The target is eukaryotic translation initiation factor 4 gamma 2-like isoform X2 from Styela clava, possibly just one domain of it. The site is a helical surface of hydrophobic side chains mixed with polar and charged ones.

Target sequence: MDLTFDLYTDPGFIIVLVSCSLDHITKHSSLAEGIERTQNPLREIKEKERQLLVEIKPVLQKFLHDKPKLQLYALYAVQVFCCNKEFPKGLLLRLFKGLYEEDVVDGRLTMCGRKMLMNSIVERGRHCFR

Starting binder, a 79-residue minibinder: MRSASSSAAARSFSSFFRSLMEAVRRLMRRIMAEVDERLRRIGSEEERRELKRRVMAAVGRRMSDFMRAVKEVKEELQQ

Predicted structure:
Amino acid sequence: MDLTFDLYTDPGFIIVLVSCSLDHITKHSSLAEGIERTQNPLREIKEKERQLLVEIKPVLQKFLHDKPKLQLYALYAVQVFCCNKEFPKGLLLRLFKGLYEEDVVDGRLTMCGRKMLMNSIVERGRHCFR
Amino acid sequence: MRSASSSAAARSFSSFFRSLMEAVRRLMRRIMAEVDERLRRIGSEEERRELKRRVMAAVGRRMSDFMRAVKEVKEELQQ
Repeated sequence: MDLTFDLYTDPGFIIVLVSCSLDHITKHSSLAEGIERTQNPLREIKEKERQLLVEIKPVLQKFLHDKPKLQLYALYAVQVFCCNKEFPKGLLLRLFKGLYEEDVVDGRLTMCGRKMLMNSIVERGRHCFR
Repeated sequence: MRSASSSAAARSFSSFFRSLMEAVRRLMRRIMAEVDERLRRIGSEEERRELKRRVMAAVGRRMSDFMRAVKEVKEELQQ
């Protein structure tokens, strides 16, 4: 009985929160068509994505404000979400930019999150590149 | 105008909270299963029950804090 339970209590809740938020945002911005993977989506879809992020951000900020370790887990959850959707064109960068611009995460952490993604791609991420 | 927009947002936000609650419950079930699996190596059922109770109390406290914060935001948005 060790540190693994701490991981499930704090970072697990953040990962669940962000995953649900992204699922909500993408479902309600993409309507019935699902997430467009290969082409830049229409402006209206990108605008709805940001509108939904702004609506959810008070919940995100409640848990992530001044919590850089949890903010890093949130960025990780964004990467995993995008990886599972096979990296829809521009989605990862739009979500990172949105989180930074809405003051959910520190801008320096978005650079660190990109670095973590690159390291994961190099070491394990062959399964995520499909 | 504001009334209609507020009503649509409230329905969408309620759907989000419902999905979030279900995902949290699923996370709790996974935690309980993992705790049970790790506790199988401990000899007595009495020791396993006590340790499980302590772990679930700690997880439950964190869950309560999380849900309280979510409820506060939900109430602010329904004004």

The binder's first helix runs past target Y8, V16, C20 and H24, and its second past target F5, T9, F13 and F63. Every structure here is modelled, and each effect rests on a computed assessment of the interface, not a measurement. Each trial edits the binder's best version so far, called the parent sequence.

## Trial 1: position 62

R62->I is predicted to destabilize the complex greatly. In the parent sequence, this second-helix arginine lies against target T9 and forms a salt bridge with target D10. Isoleucine cannot pair with the acid, a plausible reason why the variant has no reliable pose. R62 stays.

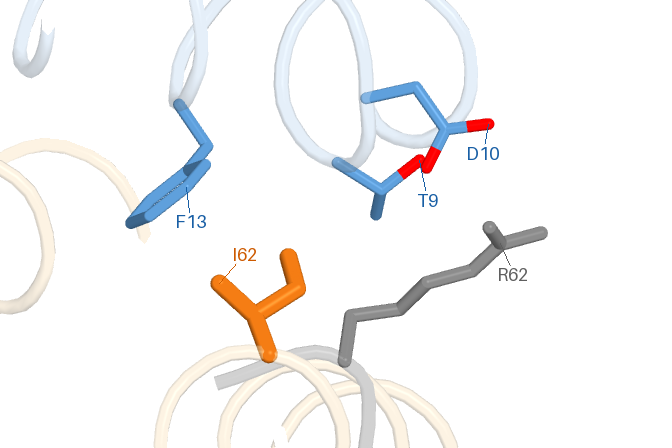
R62->I near target T9, D10 and F13, with the old side chain gray, the new one orange and target residues blue. Here and below, any dashes link polar atoms that lie close in one sampled model; the text goes by what most predictions agree on, which may be fewer bonds.

## Trial 2: position 51

With L51->M, predicted binding is unchanged. Neither side chain makes steady target contact from this second-helix position, so exchanging one hydrophobic residue for another seems to matter little. The edit is not kept.

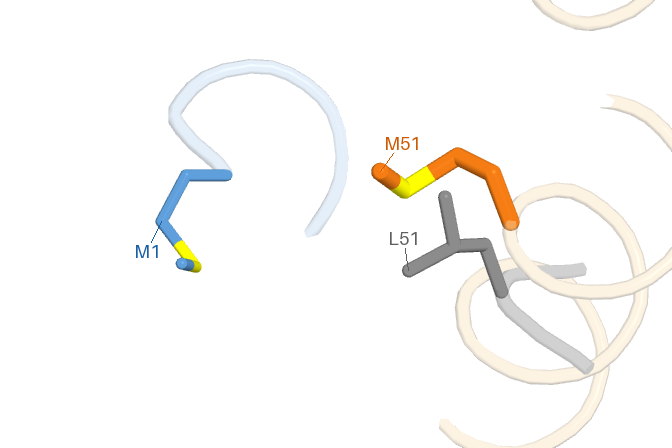
L51->M shown with target M1.

## Trial 3: position 23

The A23->V variant is expected to be a much weaker binder and is dropped. The first-helix alanine only grazes target V16 and C20. Valine's branched side chain may crowd that space, though the model offers no dependable pose to confirm this.

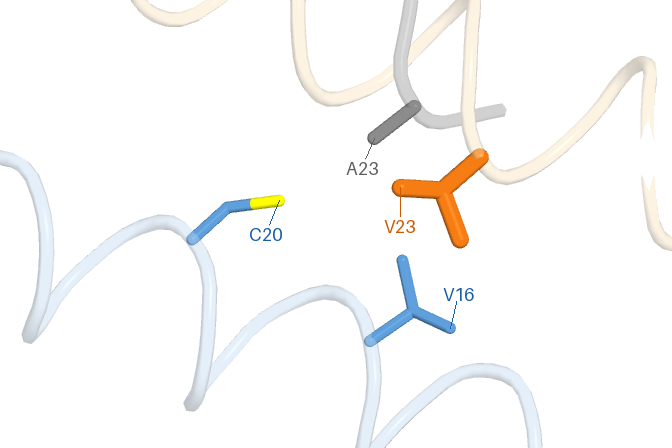
A23->V beside target V16 and C20.

## Trial 4: position 38

R38->L reduces predicted binding. The arginine, on the first helix, brushes target D2, T4 and F5, while the leucine variant cannot be placed with certainty. A long, positive side chain may suit these partly polar surroundings better, and R38 remains.

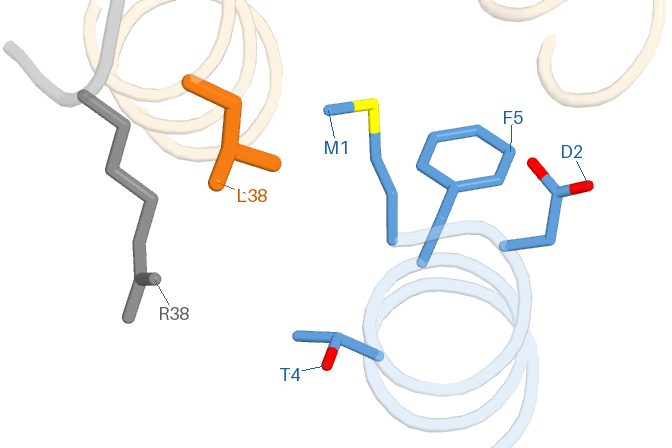
R38->L near target D2, T4 and F5.

## Trial 5: position 34

E34->A leaves predicted binding about the same. The first-helix glutamate rests against target Y8, whereas alanine makes no steady contact. Elsewhere, binder V24 takes up contact with target F13 as binder M63 loses it. The glutamate's contact looks dispensable, but the parent sequence stands.

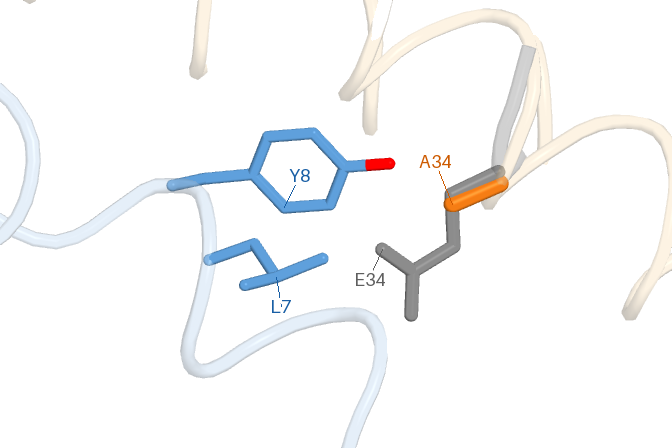
E34->A beside target L7 and Y8.

## Trial 6: position 69

Predicted binding is essentially unchanged by A69->V. Both residues meet target K62 and F63 from the second helix, so there appears to be room for valine but no reward for it. Alanine is retained.

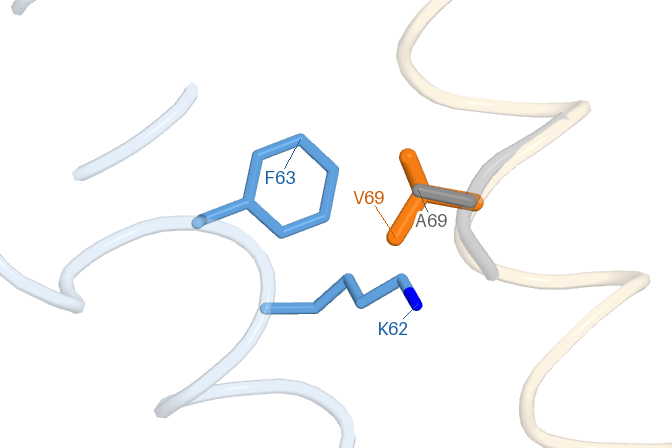
A69->V next to target K62 and F63.

## Trial 7: positions 16 and 19

Together, F16->E and S19->F are predicted to destabilize the complex severely. On the first helix, F16 covers target C20, S21 and H24, and S19 just reaches target C20. The variant has no trustworthy pose. Replacing a ring with a charge could cost packing, and enlarging the serine could cause crowding, but the effects cannot be separated. Both are discarded.

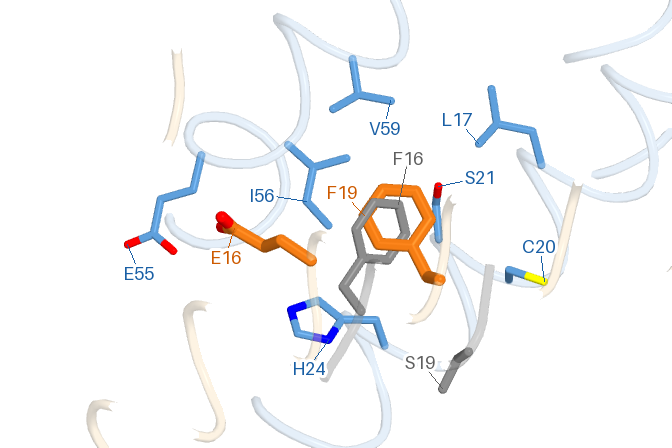
F16->E and S19->F around target C20, S21 and H24.

## Trial 8: positions 31 and 63

Combining I31->Y with M63->H leaves predicted binding unchanged, although the pose shifts. On the first helix, isoleucine touches target Y8; tyrosine instead meets target F5, L7 and D10, hydrogen bonding to the last. On the second, histidine loses methionine's contact with target F13, and the salt bridge from binder R62 to target D10 also disappears. Gains and losses may cancel, and neither edit is kept.

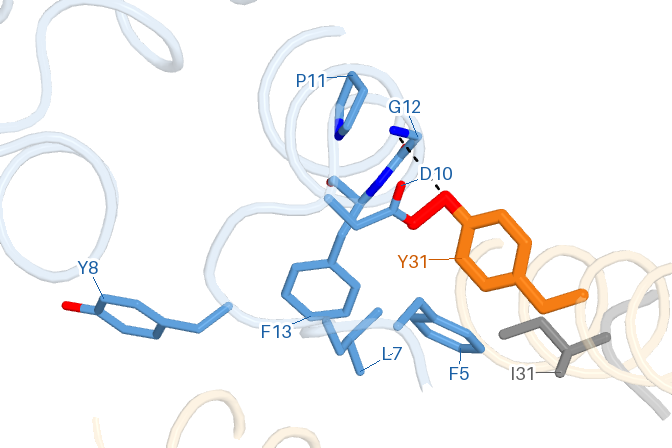
I31->Y among target F5, L7, Y8 and D10.

## Trial 9: positions 31 and 39

I31->L with L39->I makes no real difference to predicted binding. Leucine at 31 preserves the contact with target Y8, and position 39, further along the first helix, has no steady partner before or after. These conservative swaps seem tolerated but are not adopted.

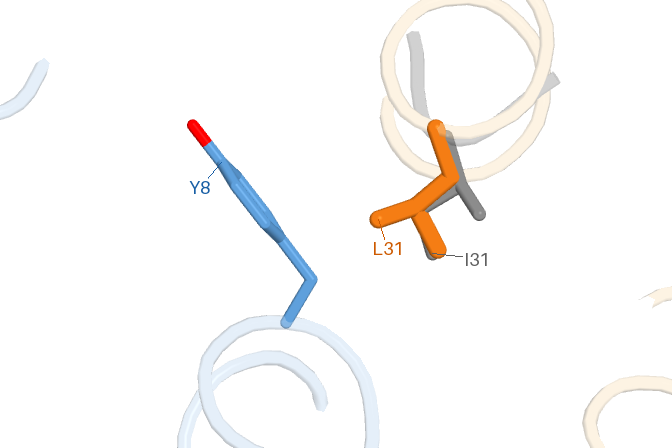
I31->L beside target Y8.

## Trial 10: position 62

R62->H is expected to give a weaker binder, and its pose is uncertain. Histidine is shorter than arginine and mostly uncharged, so it probably cannot maintain the salt bridge to target D10. Arginine stays again.

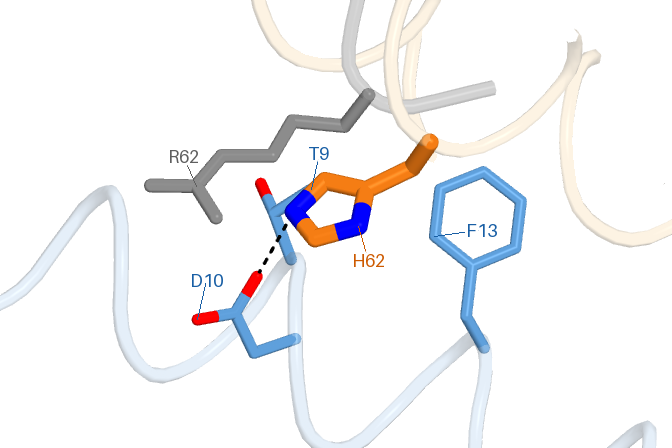
R62->H near target T9, D10 and F13.

## Trial 11: positions 70 and 77

With V70->Q and L77->F, predicted binding is sharply reduced and no clear pose emerges. Late in the second helix, V70 sits against target F63 and L77 skims target E55. A polar amide may suit the aromatic neighbor poorly, or the new ring may not fit. Either could be responsible, and both are dropped.

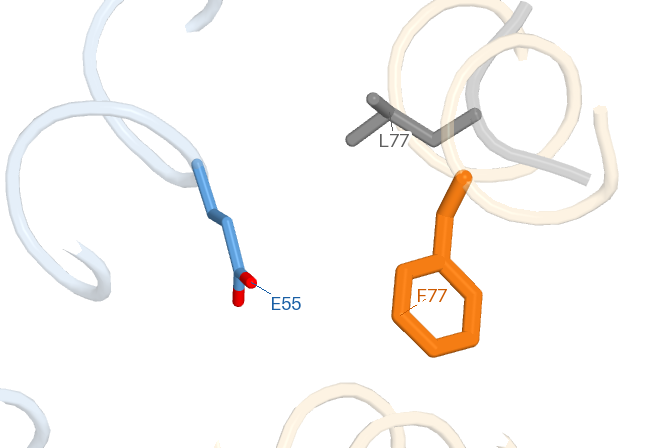
L77->F near target E55.

## Trial 12: positions 12 and 58

S12->R and A58->L are jointly predicted to stabilize the complex. The first-helix serine hydrogen bonds to target H24; arginine reaches further, lying against target H24, H28 and L52 and forming a salt bridge with target E55. On the second helix, position 58 goes from no steady contact to a light touch on target F5 and D6. The contacts point toward arginine, but neither edit is tested alone. Both enter the parent sequence.

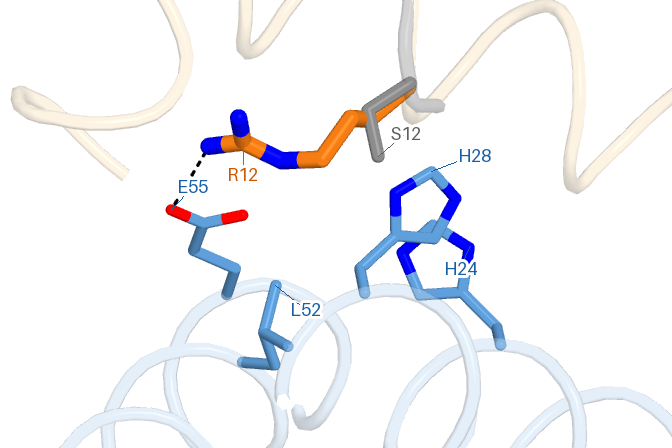
S12->R among target H24, H28, L52 and E55.

## Trial 13: position 20

The L20->E variant is expected to be a far weaker binder, with no reliable pose. Leucine nestles against target V16, L17 and C20 from the first helix. Glutamate would bury a charge on this nonpolar patch, which likely explains the loss. L20 is retained.

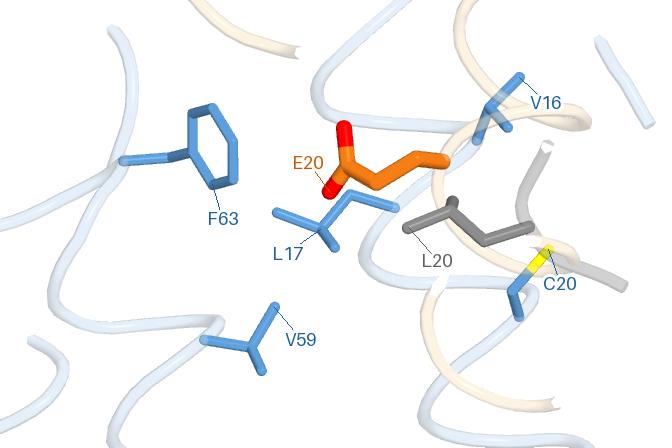
L20->E laid onto the parent sequence's pose, near target V16, L17 and C20.

## Trial 14: positions 66 and 73

Predicted binding is unchanged when F66->Y accompanies V73->F, both on the second helix. Tyrosine keeps the contacts with target F13 and F63 and adds a hydrogen bond to target D10. Phenylalanine at 73 adds target K62 to valine's partners, target P58 and V59. However, binder E72 loses its salt bridge to target K62, perhaps offsetting these gains. Neither edit goes forward.

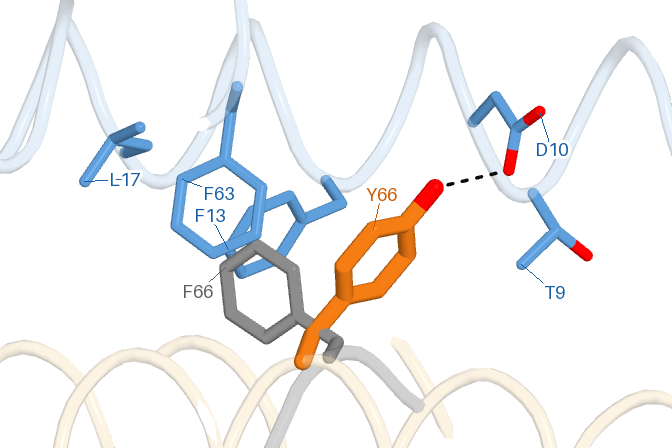
F66->Y among target D10, F13 and F63.

## Trial 15: position 66

F66->E improves predicted binding and joins the parent sequence. Like phenylalanine, glutamate lies against target F13 and F63, and it forms no new salt bridge. Binder V70 gains contact with target V59, while binder R12 and L27 lose target H24 and F13, respectively. These contacts do not readily explain the improvement, but a ring is evidently unnecessary here in the model.

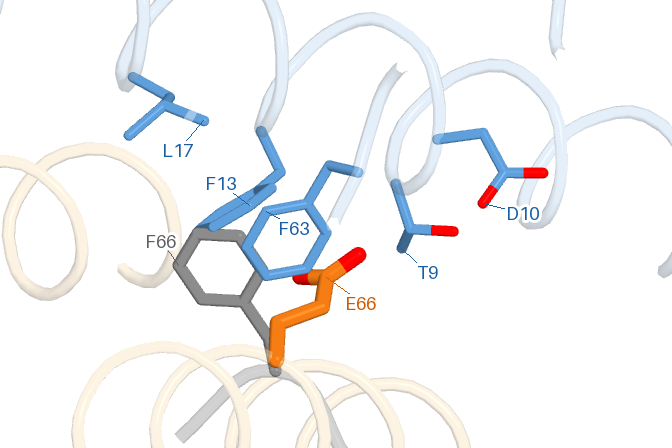
F66->E near target F13 and F63.

## Trial 16: positions 12 and 16

R12->Y plus F16->M is predicted to destabilize the complex greatly, leaving the pose unresolved. Tyrosine cannot reproduce arginine's salt bridge with target E55, and methionine lacks the flat ring that covers target C20, S21, H24 and I56. Either loss could account for the result, so the parent sequence keeps both residues.

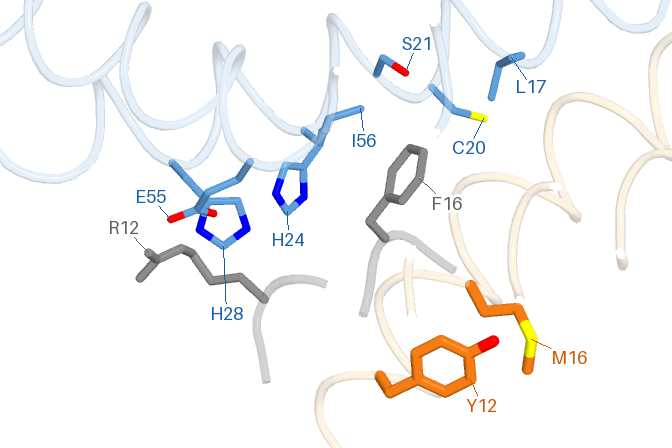
R12->Y and F16->M laid onto the parent sequence's pose, near target C20, H24, H28 and E55.

## Trial 17: positions 59 and 62

V59->T with R62->F is expected to yield a much weaker binder. Second-helix position 59 trades contact with target T9 for target F5. Phenylalanine at 62 rests on target T9 and D10 but forms no salt bridge. That loss fits the other R62 replacements, although the more polar threonine may contribute too. Both edits are set aside.

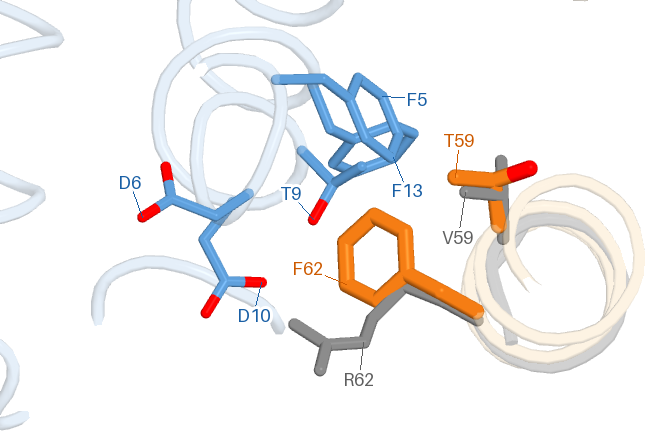
V59->T and R62->F near target F5, T9 and D10.

## Trial 18: positions 59 and 66

With V59->I and E66->N, predicted binding is improved. The larger isoleucine spans target F5 and T9, where valine meets only T9, and binder M63 also gains target T9. Asparagine keeps glutamate's contacts with target F13 and F63 without the charge. Fuller packing, charge removal or both may help, and both edits are carried forward.

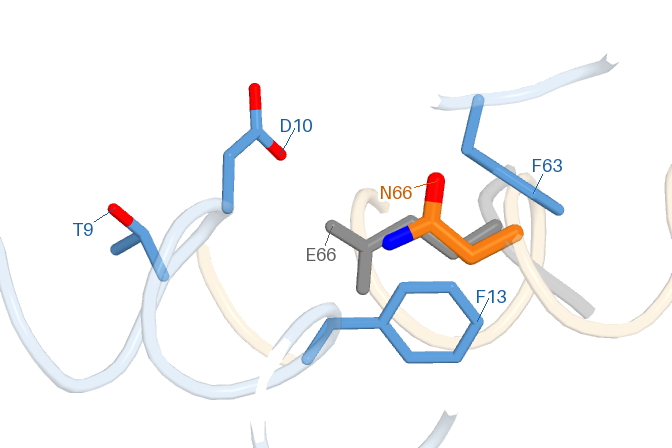
E66->N near target F13 and F63.

## The resulting design

The best design comes from trial 18 and differs from the start by S12->R, A58->L, V59->I and F66->N. It is expected to be a much stronger binder than the starting sequence, and its interface is modelled with confidence.

Final sequence: MRSASSSAAARRFSSFFRSLMEAVRRLMRRIMAEVDERLRRIGSEEERRELKRRVMALIGRRMSDNMRAVKEVKEELQQ

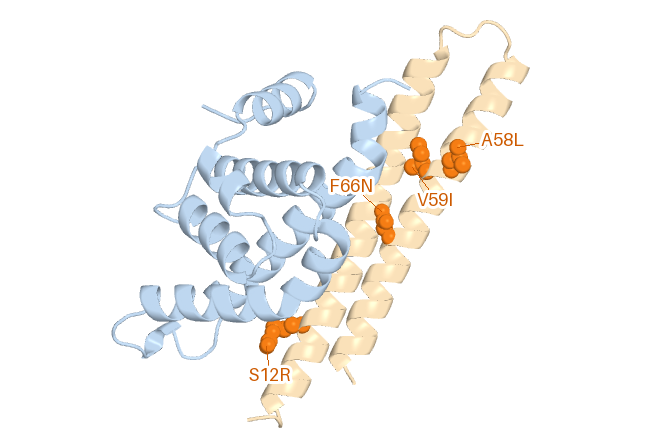
The final complex, with the target pale blue, the binder pale orange and side chains that differ from the start as orange spheres.

## What this target wants

The predictions favor hydrophobic packing flanked by arginines. On the binder's first helix, they favor leucine at 20 against target V16, L17 and C20, with a small residue at 23 and arginine at 38 near target T4. Paired edits also support arginine at 12 facing target E55 and phenylalanine at 16 over target C20 and H24.

On the second helix, they favor arginine at 62 opposite target D10 and, less certainly, isoleucine at 59 against target F5 and T9 and valine at 70 against target F63. Position 66 accepts a smaller polar side chain despite its aromatic neighbors. Binder positions 31, 34, 39, 51 and 69 tolerate the changes tried.

The predictions argue against a negative charge at 20, added bulk at 23 and replacing R38 or R62. Extra contacts alone do not guarantee better predicted binding.